Client: My target is molybdopterin-guanine dinucleotide biosynthesis protein B from Bacillaceae, possibly just one domain of it: MNVWQVVGYKNSGKTTLMEKWVKIASSEGYRVGTIKHHGHGGEPERRYATTDSERHERAGAVCVSVEGGGLLQIHARQSSWSLAQILSFYQLLPLDFVLVEGYKSERYPKVVMVRNEED

The starting design is a 73-residue minibinder: MIMHKLLKELLELLIEEAEKSGDKEYAEHLKKVLEKMKKEGEDPVIVLGEDNAFEVIEEAKKNGFKVVNAKNQ

The two are predicted to dock like this:
């Protein structure tokens, strides 16, 4: 699996670069996966949650999913997630490469965003 | 390689945007990175910016990556 990182300080333009890279690759027919480290503490915001899967989770399920029309939504909880574990999950998908925002201590090839004079 | 090609295209886009926005220093940095990347055949750590990314560069070198940085090549 071909994996590259984008790392840098807060507000260094990481997300914008990720978006541009994905757009270029997708426009050329590549299948791209992305992973983002939520570096502000706590859980990321929930998006597109359904009432049924929320009920399953409240009842104690540690992993819930909903699939419809080719869209799969998964919420999985354990004490921590390593980048290696997430990438192992991505290996099930027909991806050409994966772009990772953050995880700066990881040892993949990376683009480092430095914000010096553009604060 | 696919990733090397896509990175060149990405850098070309970023250069165009920096020139349009009038950020000439950033555009010049990106052009130097692009030129150095054209000579590199491996997957390096690429530094985008003018400042000292010293800690990140030193960690990348310790981990065996070749670093592409316009400032020091």
């Amino acid at each position: 699996m071909n994996v590259w990182q984008v790392v840098g300080y807060k507000n260094s333009g990481k997300t914008t670069l990720m978006e541009k890279w994905v757009k270029i690759a997708s426009s050329e027919g590549y299948r791209v996966g992305t992973i983002k480290h939520h570096g502000h503490g706590g859980e990321p915001e929930r998006r597109y949650a359904t009432t049924d899967s929320e009920r399953h989770e409240r009842a104690g399920a540690v992993c819930v999913s909903v699939e419809g029309g080719g869209l799969l939504q998964i919420h999985a909880r354990q004490s921590s997630w390593s980048l290696a574990q997430i990438l192992s999950f991505y290996q099930l998908l027909p991806l050409d490469f994966v772009l990772v925002e953050g995880y700066k201590s990881e040892r993949y090839p990376k683009v480092v965003m430095v914000r010096n004079e553009e604060d | 390689m696919i990733m090397h090609k896509l990175l060149k295209e990405l850098l070309e886009l970023l250069i165009e945007e920096a020139e349009k926005s009038g950020d000439k220093e950033y555009a010049e940095h990106l052009k130097k990175v692009l030129e150095k990347m054209k000579k590199e055949g491996e997957d390096p750590v690429i530094v985008l910016g003018e400042d000292n990314a010293f800690e990140v560069i030193e960690e990348a070198k310790k981990n065996g990556f070749k670093v592409v940085n316009a400032k020091n090549q």

How does it sit?

Consultant: All the structures and binding effects here are computed, not measured. The binder's first helix lays M3, L6, L7 and L10 across a largely hydrophobic target surface that includes W4, L17, W21, I24 and F97. Beside it, binder I46 and L48 pair backbone to backbone with the target's K110 to V114 stretch. Binder N63 and F65 meet the target loop around R107.

Client: What does L48F do in round one?

Consultant: Predicted affinity decreases sharply. Binder L48 rests against target V111 and M113 while its backbone hydrogen-bonds to V112 and V114. With phenylalanine, no reliable binding mode emerges. The rigid ring may be too bulky to let the strands pair.

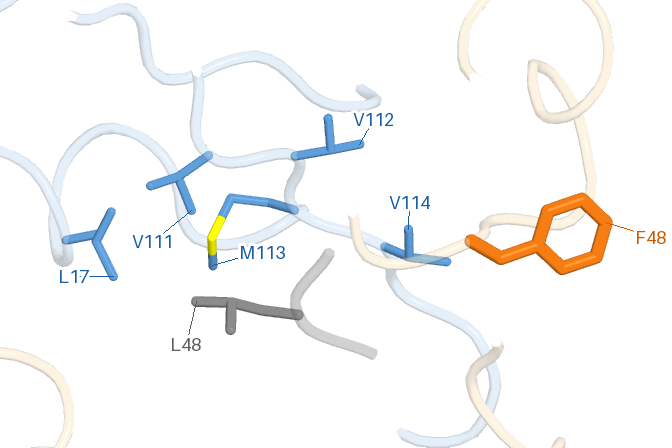
L48F laid onto the earlier design's pose near target V111 to V114, with the old side chain gray, the new one orange and target residues blue. Each close-up shows one of several predicted models, with close polar atoms joined by dashes; only those that persist from model to model count as bonds in the text.

Client: Round two is Y26F/N63Q.

Consultant: The pair is predicted to be harmless, with no real gain, so the start remains the running best. Neither ring at binder position 26 makes lasting contact with the target. Binder Q63 still leans on target R107 but lacks the hydrogen bond N63 makes, which suggests that bond is dispensable.

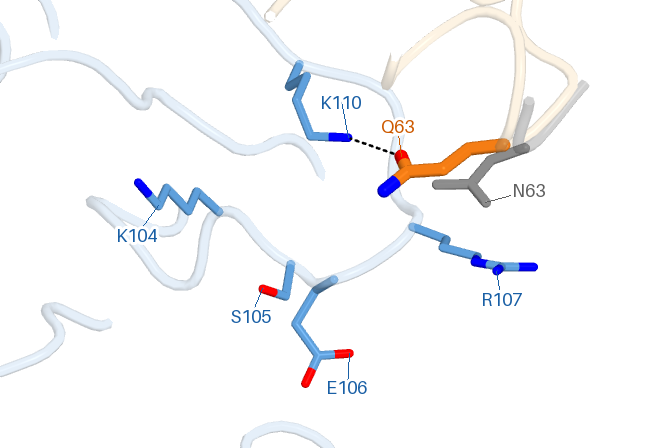
N63Q beside target E106, R107 and K110.

Client: And E50S/E59I?

Consultant: The calculation strongly disfavors it. Binder E50 only grazes target N116, E59 in the third helix has no regular partner, and the variant cannot be placed with confidence. Such sparse contacts don't explain the loss or single out either mutation.

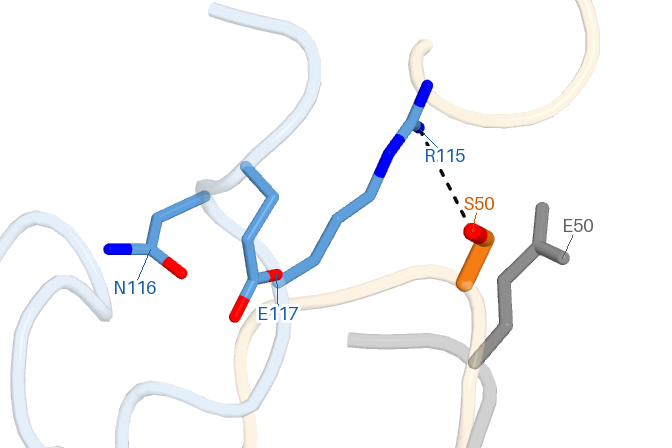
E50S near target R115, N116 and E117.

Client: How about L14F/E59K?

Consultant: That is a much poorer predicted binder. Binder L14, in the first helix, sits against target L17, and the variant has no dependable pose. A ring could crowd that spot, but the charge reversal at binder position 59 may also matter, especially as both failed pairs remove E59.

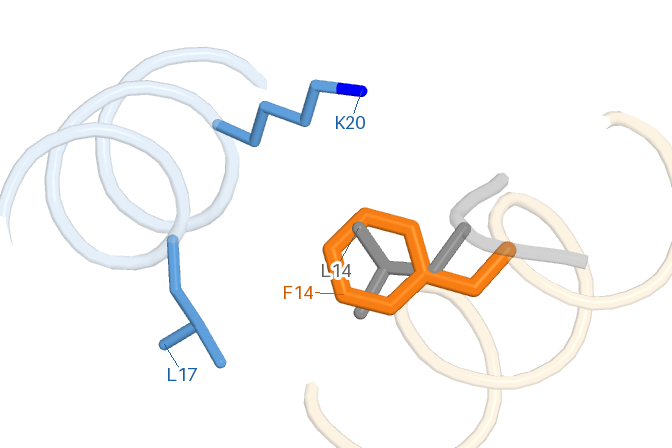
L14F beside target L17 and K20.

Client: Round five tries D51G.

Consultant: Predicted affinity increases greatly, and this becomes the running best. Binder D51, in the loop after the strand, hardly reaches target V114, whereas G51 forms a backbone hydrogen bond with it. Glycine can adopt backbone angles that other residues find costly, which probably lets the loop extend the strand pairing.

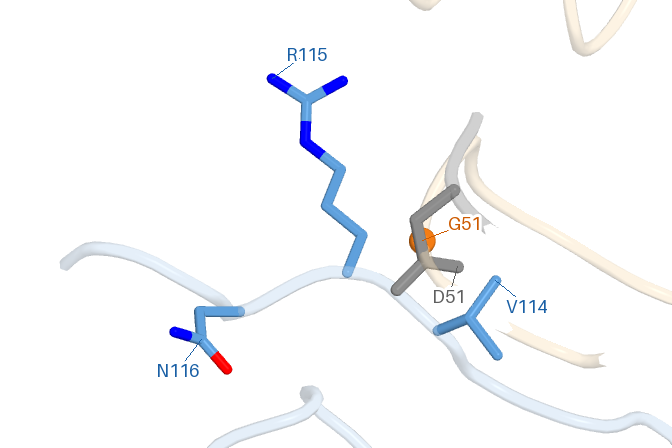
D51G next to target V114, R115 and N116.

Client: With G51 in place, what about Y26F/V47P?

Consultant: It is predicted to be very harmful. In the running best, binder Y26 lies against target R115 and V47 brushes target V112 and V114; the variant finds no convincing pose. I suspect the proline, which lacks an amide hydrogen and distorts strands, here between the two pairing residues I46 and L48. Still, Y26 now touches the target, so its mutation could contribute.

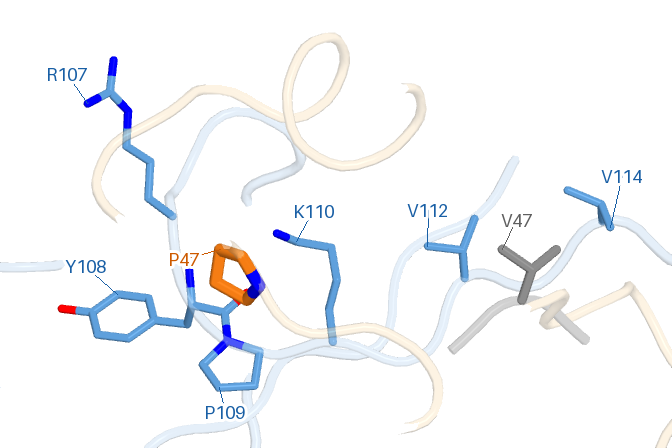
V47P laid onto the earlier design's pose, near target K110, V112 and V114.

Client: What happens with L10V/P44Y?

Consultant: The calculation disfavors the pair. Binder L10 spans target L17, K20, W21 and I24, while the shorter valine reaches only W21 and I24. In the loop before the binder's strand, Y44 keeps proline's contact with target W4 and its backbone bond to K110, though neighboring D43 slips off W4. Thinner helix packing is a plausible cause, but the two mutations aren't separated.

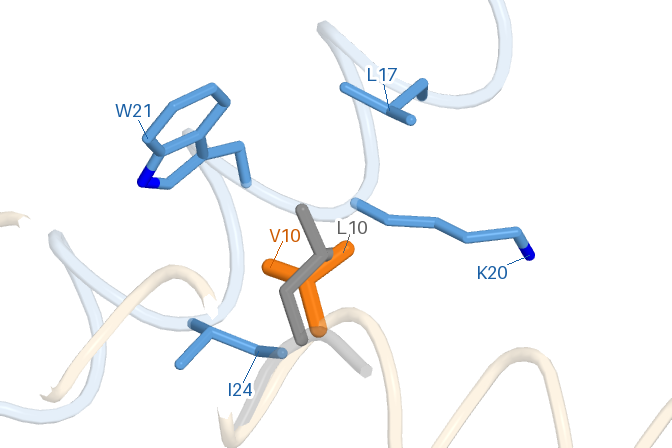
L10V among target L17, K20, W21 and I24.

Client: And L10Y/I46V?

Consultant: Predicted affinity falls steeply. Binder Y10 keeps target L17, K20 and I24 but loses W21. Binder V46 retains its backbone bonds yet, one carbon shorter, no longer reaches target W4. The G51 bond to target V114 and the Y26 contact with target R115 also vanish. Each mutation gives up a tryptophan contact, so either could be responsible.

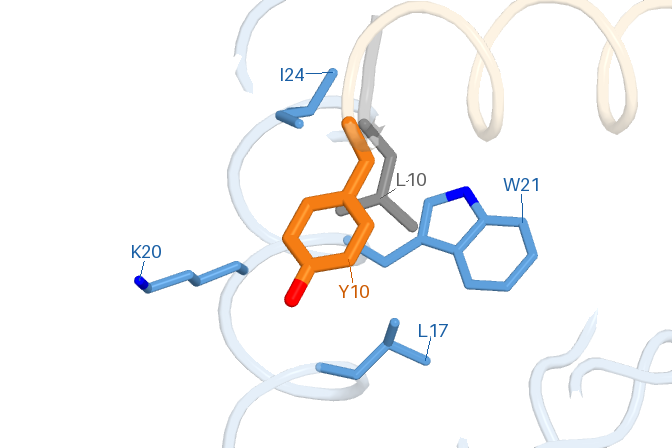
L10Y among target L17, K20, W21 and I24.

Client: Round nine is D43F.

Consultant: This makes a poorer predicted binder. The binder's loop residue D43 touches target W4 and P109, and phenylalanine keeps only W4. Binder P44 also loses W4, F65 loses P109, and E9 loses I24. The ring seems to displace its neighbors more than it adds packing.

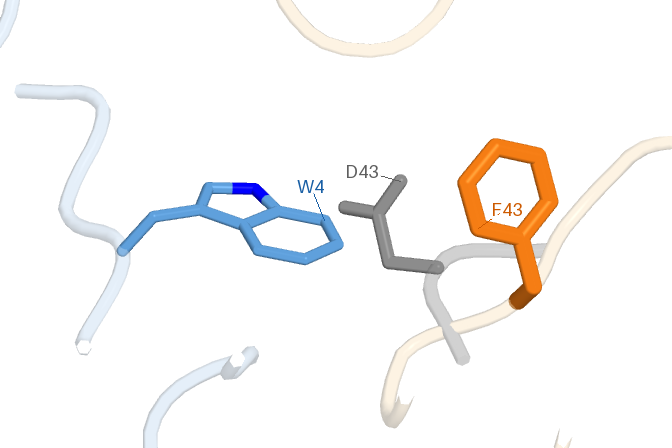
D43F beside target W4, with the old binder laid onto the new pose.

Client: What about E9K/L13E?

Consultant: The calculation favors it, and both mutations join G51 in the running best. Binder E9 sits close to target E28, negative against negative. K9 replaces that with a salt bridge and still lies on target I24. Binder E13 only skims target K20, where L13 packed, but L14 picks up K20 and L6 gains E28. The corrected charge pairing is the likeliest reason, though neither mutation is tested alone.

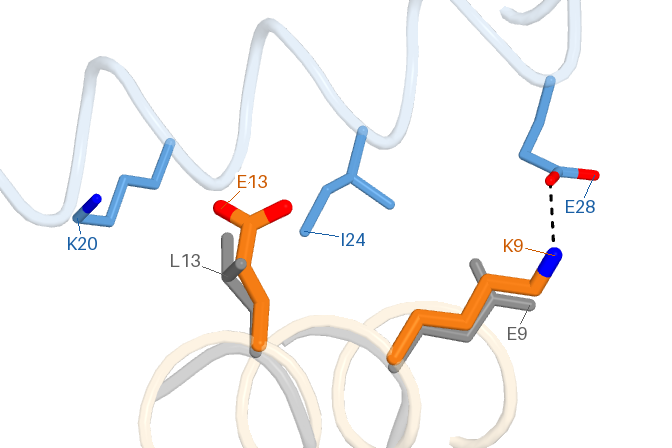
E9K/L13E facing target K20, I24 and E28.

Client: And L10V by itself on that design?

Consultant: Predicted affinity decreases by a wide margin. Binder V10 holds on to target K20, W21 and I24 but loses L17. Binder L14 loses L17 too, and L6 leaves target E28, although L7 gains V111. Here the cost belongs to one mutation. Valine is shorter and less comfortable in a helix than leucine, and either feature could unsettle the packing.

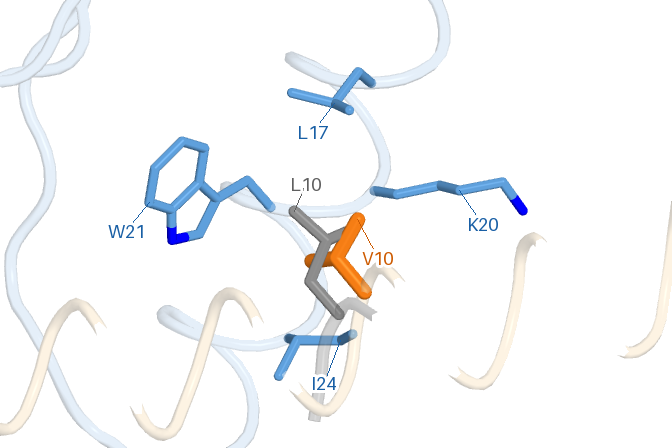
L10V alone, facing target L17, K20, W21 and I24.

Client: Round twelve combines L10V/E42D.

Consultant: This pair is predicted to be harmful. Binder position 42, in a loop, stays off the target with either acid. V10 touches all four of leucine's partners this time, yet binder L14 again loses target L17, L6 loses E28, and D43 loses W4. Keeping the same partners apparently doesn't ensure as good a fit. The contacts don't show why the drop is smaller than with L10V alone.

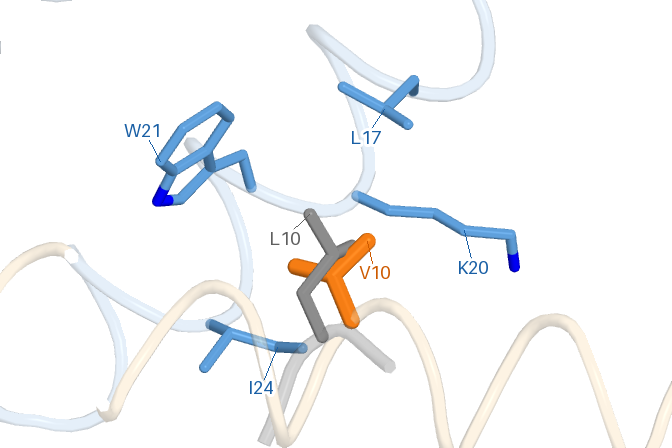
L10V from the L10V/E42D variant, with target L17, K20, W21 and I24.

Client: How does E42D/V47I fare?

Consultant: Predicted affinity is essentially unchanged, so neither is kept. Binder D42 again has no lasting target contact. I47 settles against target V112, which valine only brushes. Both side chains are beta-branched and suit a strand, but the added contact brings no evident benefit.

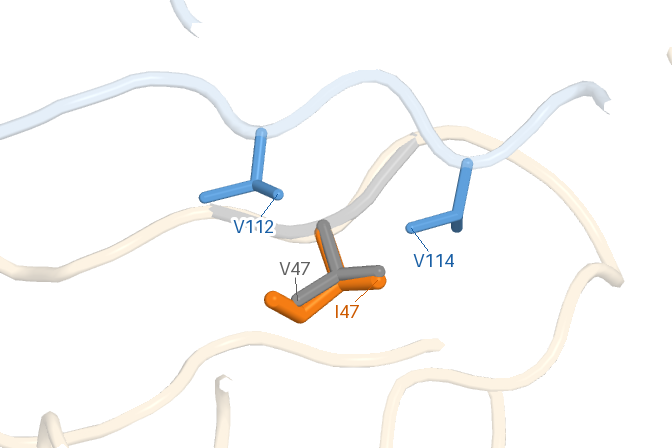
V47I beside target V112 and V114.

Client: What does M3P do?

Consultant: It is disfavored by the calculation. Binder M3, near the start of the first helix, nestles against target W4, W21 and F97. Proline keeps W4 and F97 and adds N2, but trades packing on W21 for a hydrogen bond from its backbone. Further along, binder L6, K9 and L14 lose target E28, I24 and L17 respectively. Despite a few new contacts elsewhere, the helix seems to sit less well without methionine's long, flexible side chain.

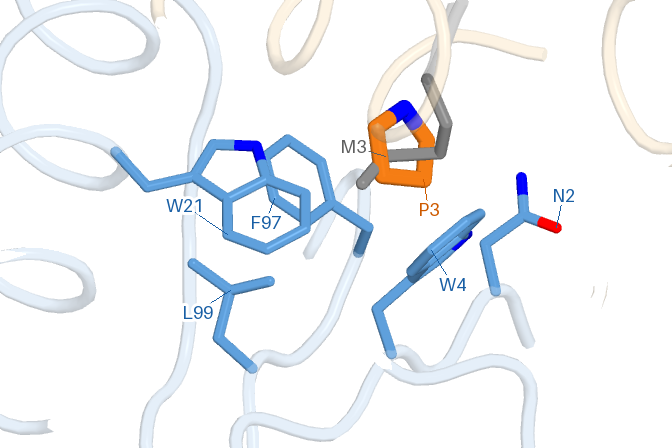
M3P among target N2, W4, W21, F97 and L99.

Client: Round fifteen is H4A/N69F.

Consultant: The result is a far poorer predicted binder. Neither binder position, one in the first helix and one in a loop near the C-terminus, steadily touches the target before or after. Elsewhere a few contacts appear, but binder D23 loses its salt bridge to target R115, Y26 leaves the same arginine, and P44 loses its backbone bond to target K110. The effect looks indirect, and I can't assign it to either mutation.

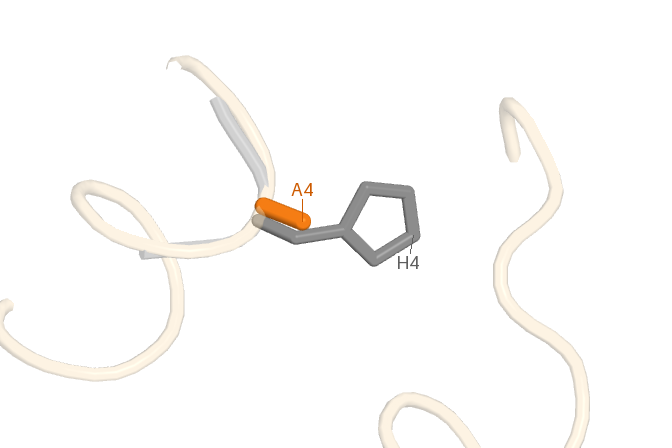
H4A, with no target residue close enough to be drawn.

Client: And F65Y?

Consultant: Predicted affinity drops heavily. Like the binder's F65, tyrosine lies against target R107, Y108 and P109, and it adds a hydrogen bond to the R107 backbone. However, binder P44 loses its backbone bond to target K110, and K9 packs less closely with target E28. Accommodating the hydroxyl may shift the binder at a cost greater than the new bond repays.

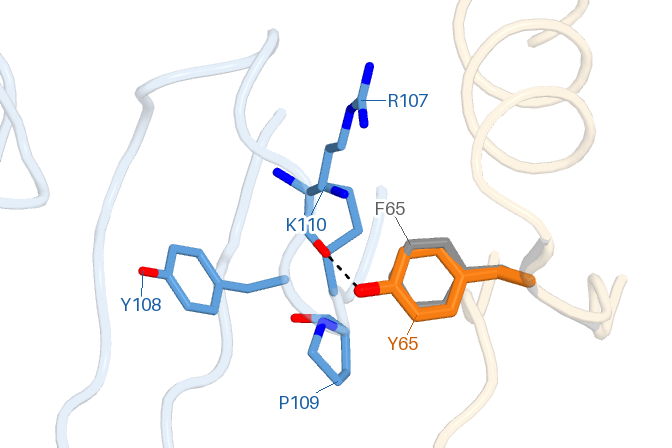
F65Y against target R107, Y108, P109 and K110.

Client: Which design comes out best overall?

Consultant: The one from round ten, carrying E9K/L13E/D51G. It is a much better predicted binder than the start, with a confidently modelled interface.

Its sequence is: MIMHKLLKKLLEELIEEAEKSGDKEYAEHLKKVLEKMKKEGEDPVIVLGEGNAFEVIEEAKKNGFKVVNAKNQ

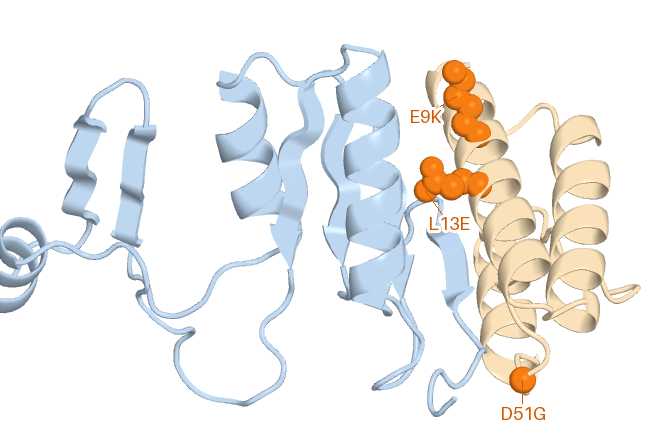
The whole final complex, with the target pale blue, the binder pale orange and the side chains that differ from the start as orange spheres.

Client: So what does this target want from a binder?

Consultant: The predictions favor a hydrophobic helix face alongside a paired strand. On the helix, binder M3, L6, L7, L10 and L14 cover target W4, L17, W21, I24 and F97, with methionine preferred over proline at 3 and leucine over valine at 10. Complementary charges line the edges: binder K5 and K9 against target E28, E17 against K20, and D23 against R115.

Along the strand, the calculations favor continuous backbone pairing from binder P44 through I46 and L48 to G51, against target K110, V112 and V114. That goes with aliphatic side chains at 46 to 48 and glycine at 51. Binder F65 covers target R107 to P109, preferably without a hydroxyl.

They disfavor phenylalanine at binder positions 43 and 48 and, less certainly because other mutations came along, proline within the strand, aromatic rings at 10 or 14, and an acid facing target E28. Even positions off the interface deserve caution, and an extra contact is predicted to be a poor trade when it costs the existing helix packing or backbone pairing.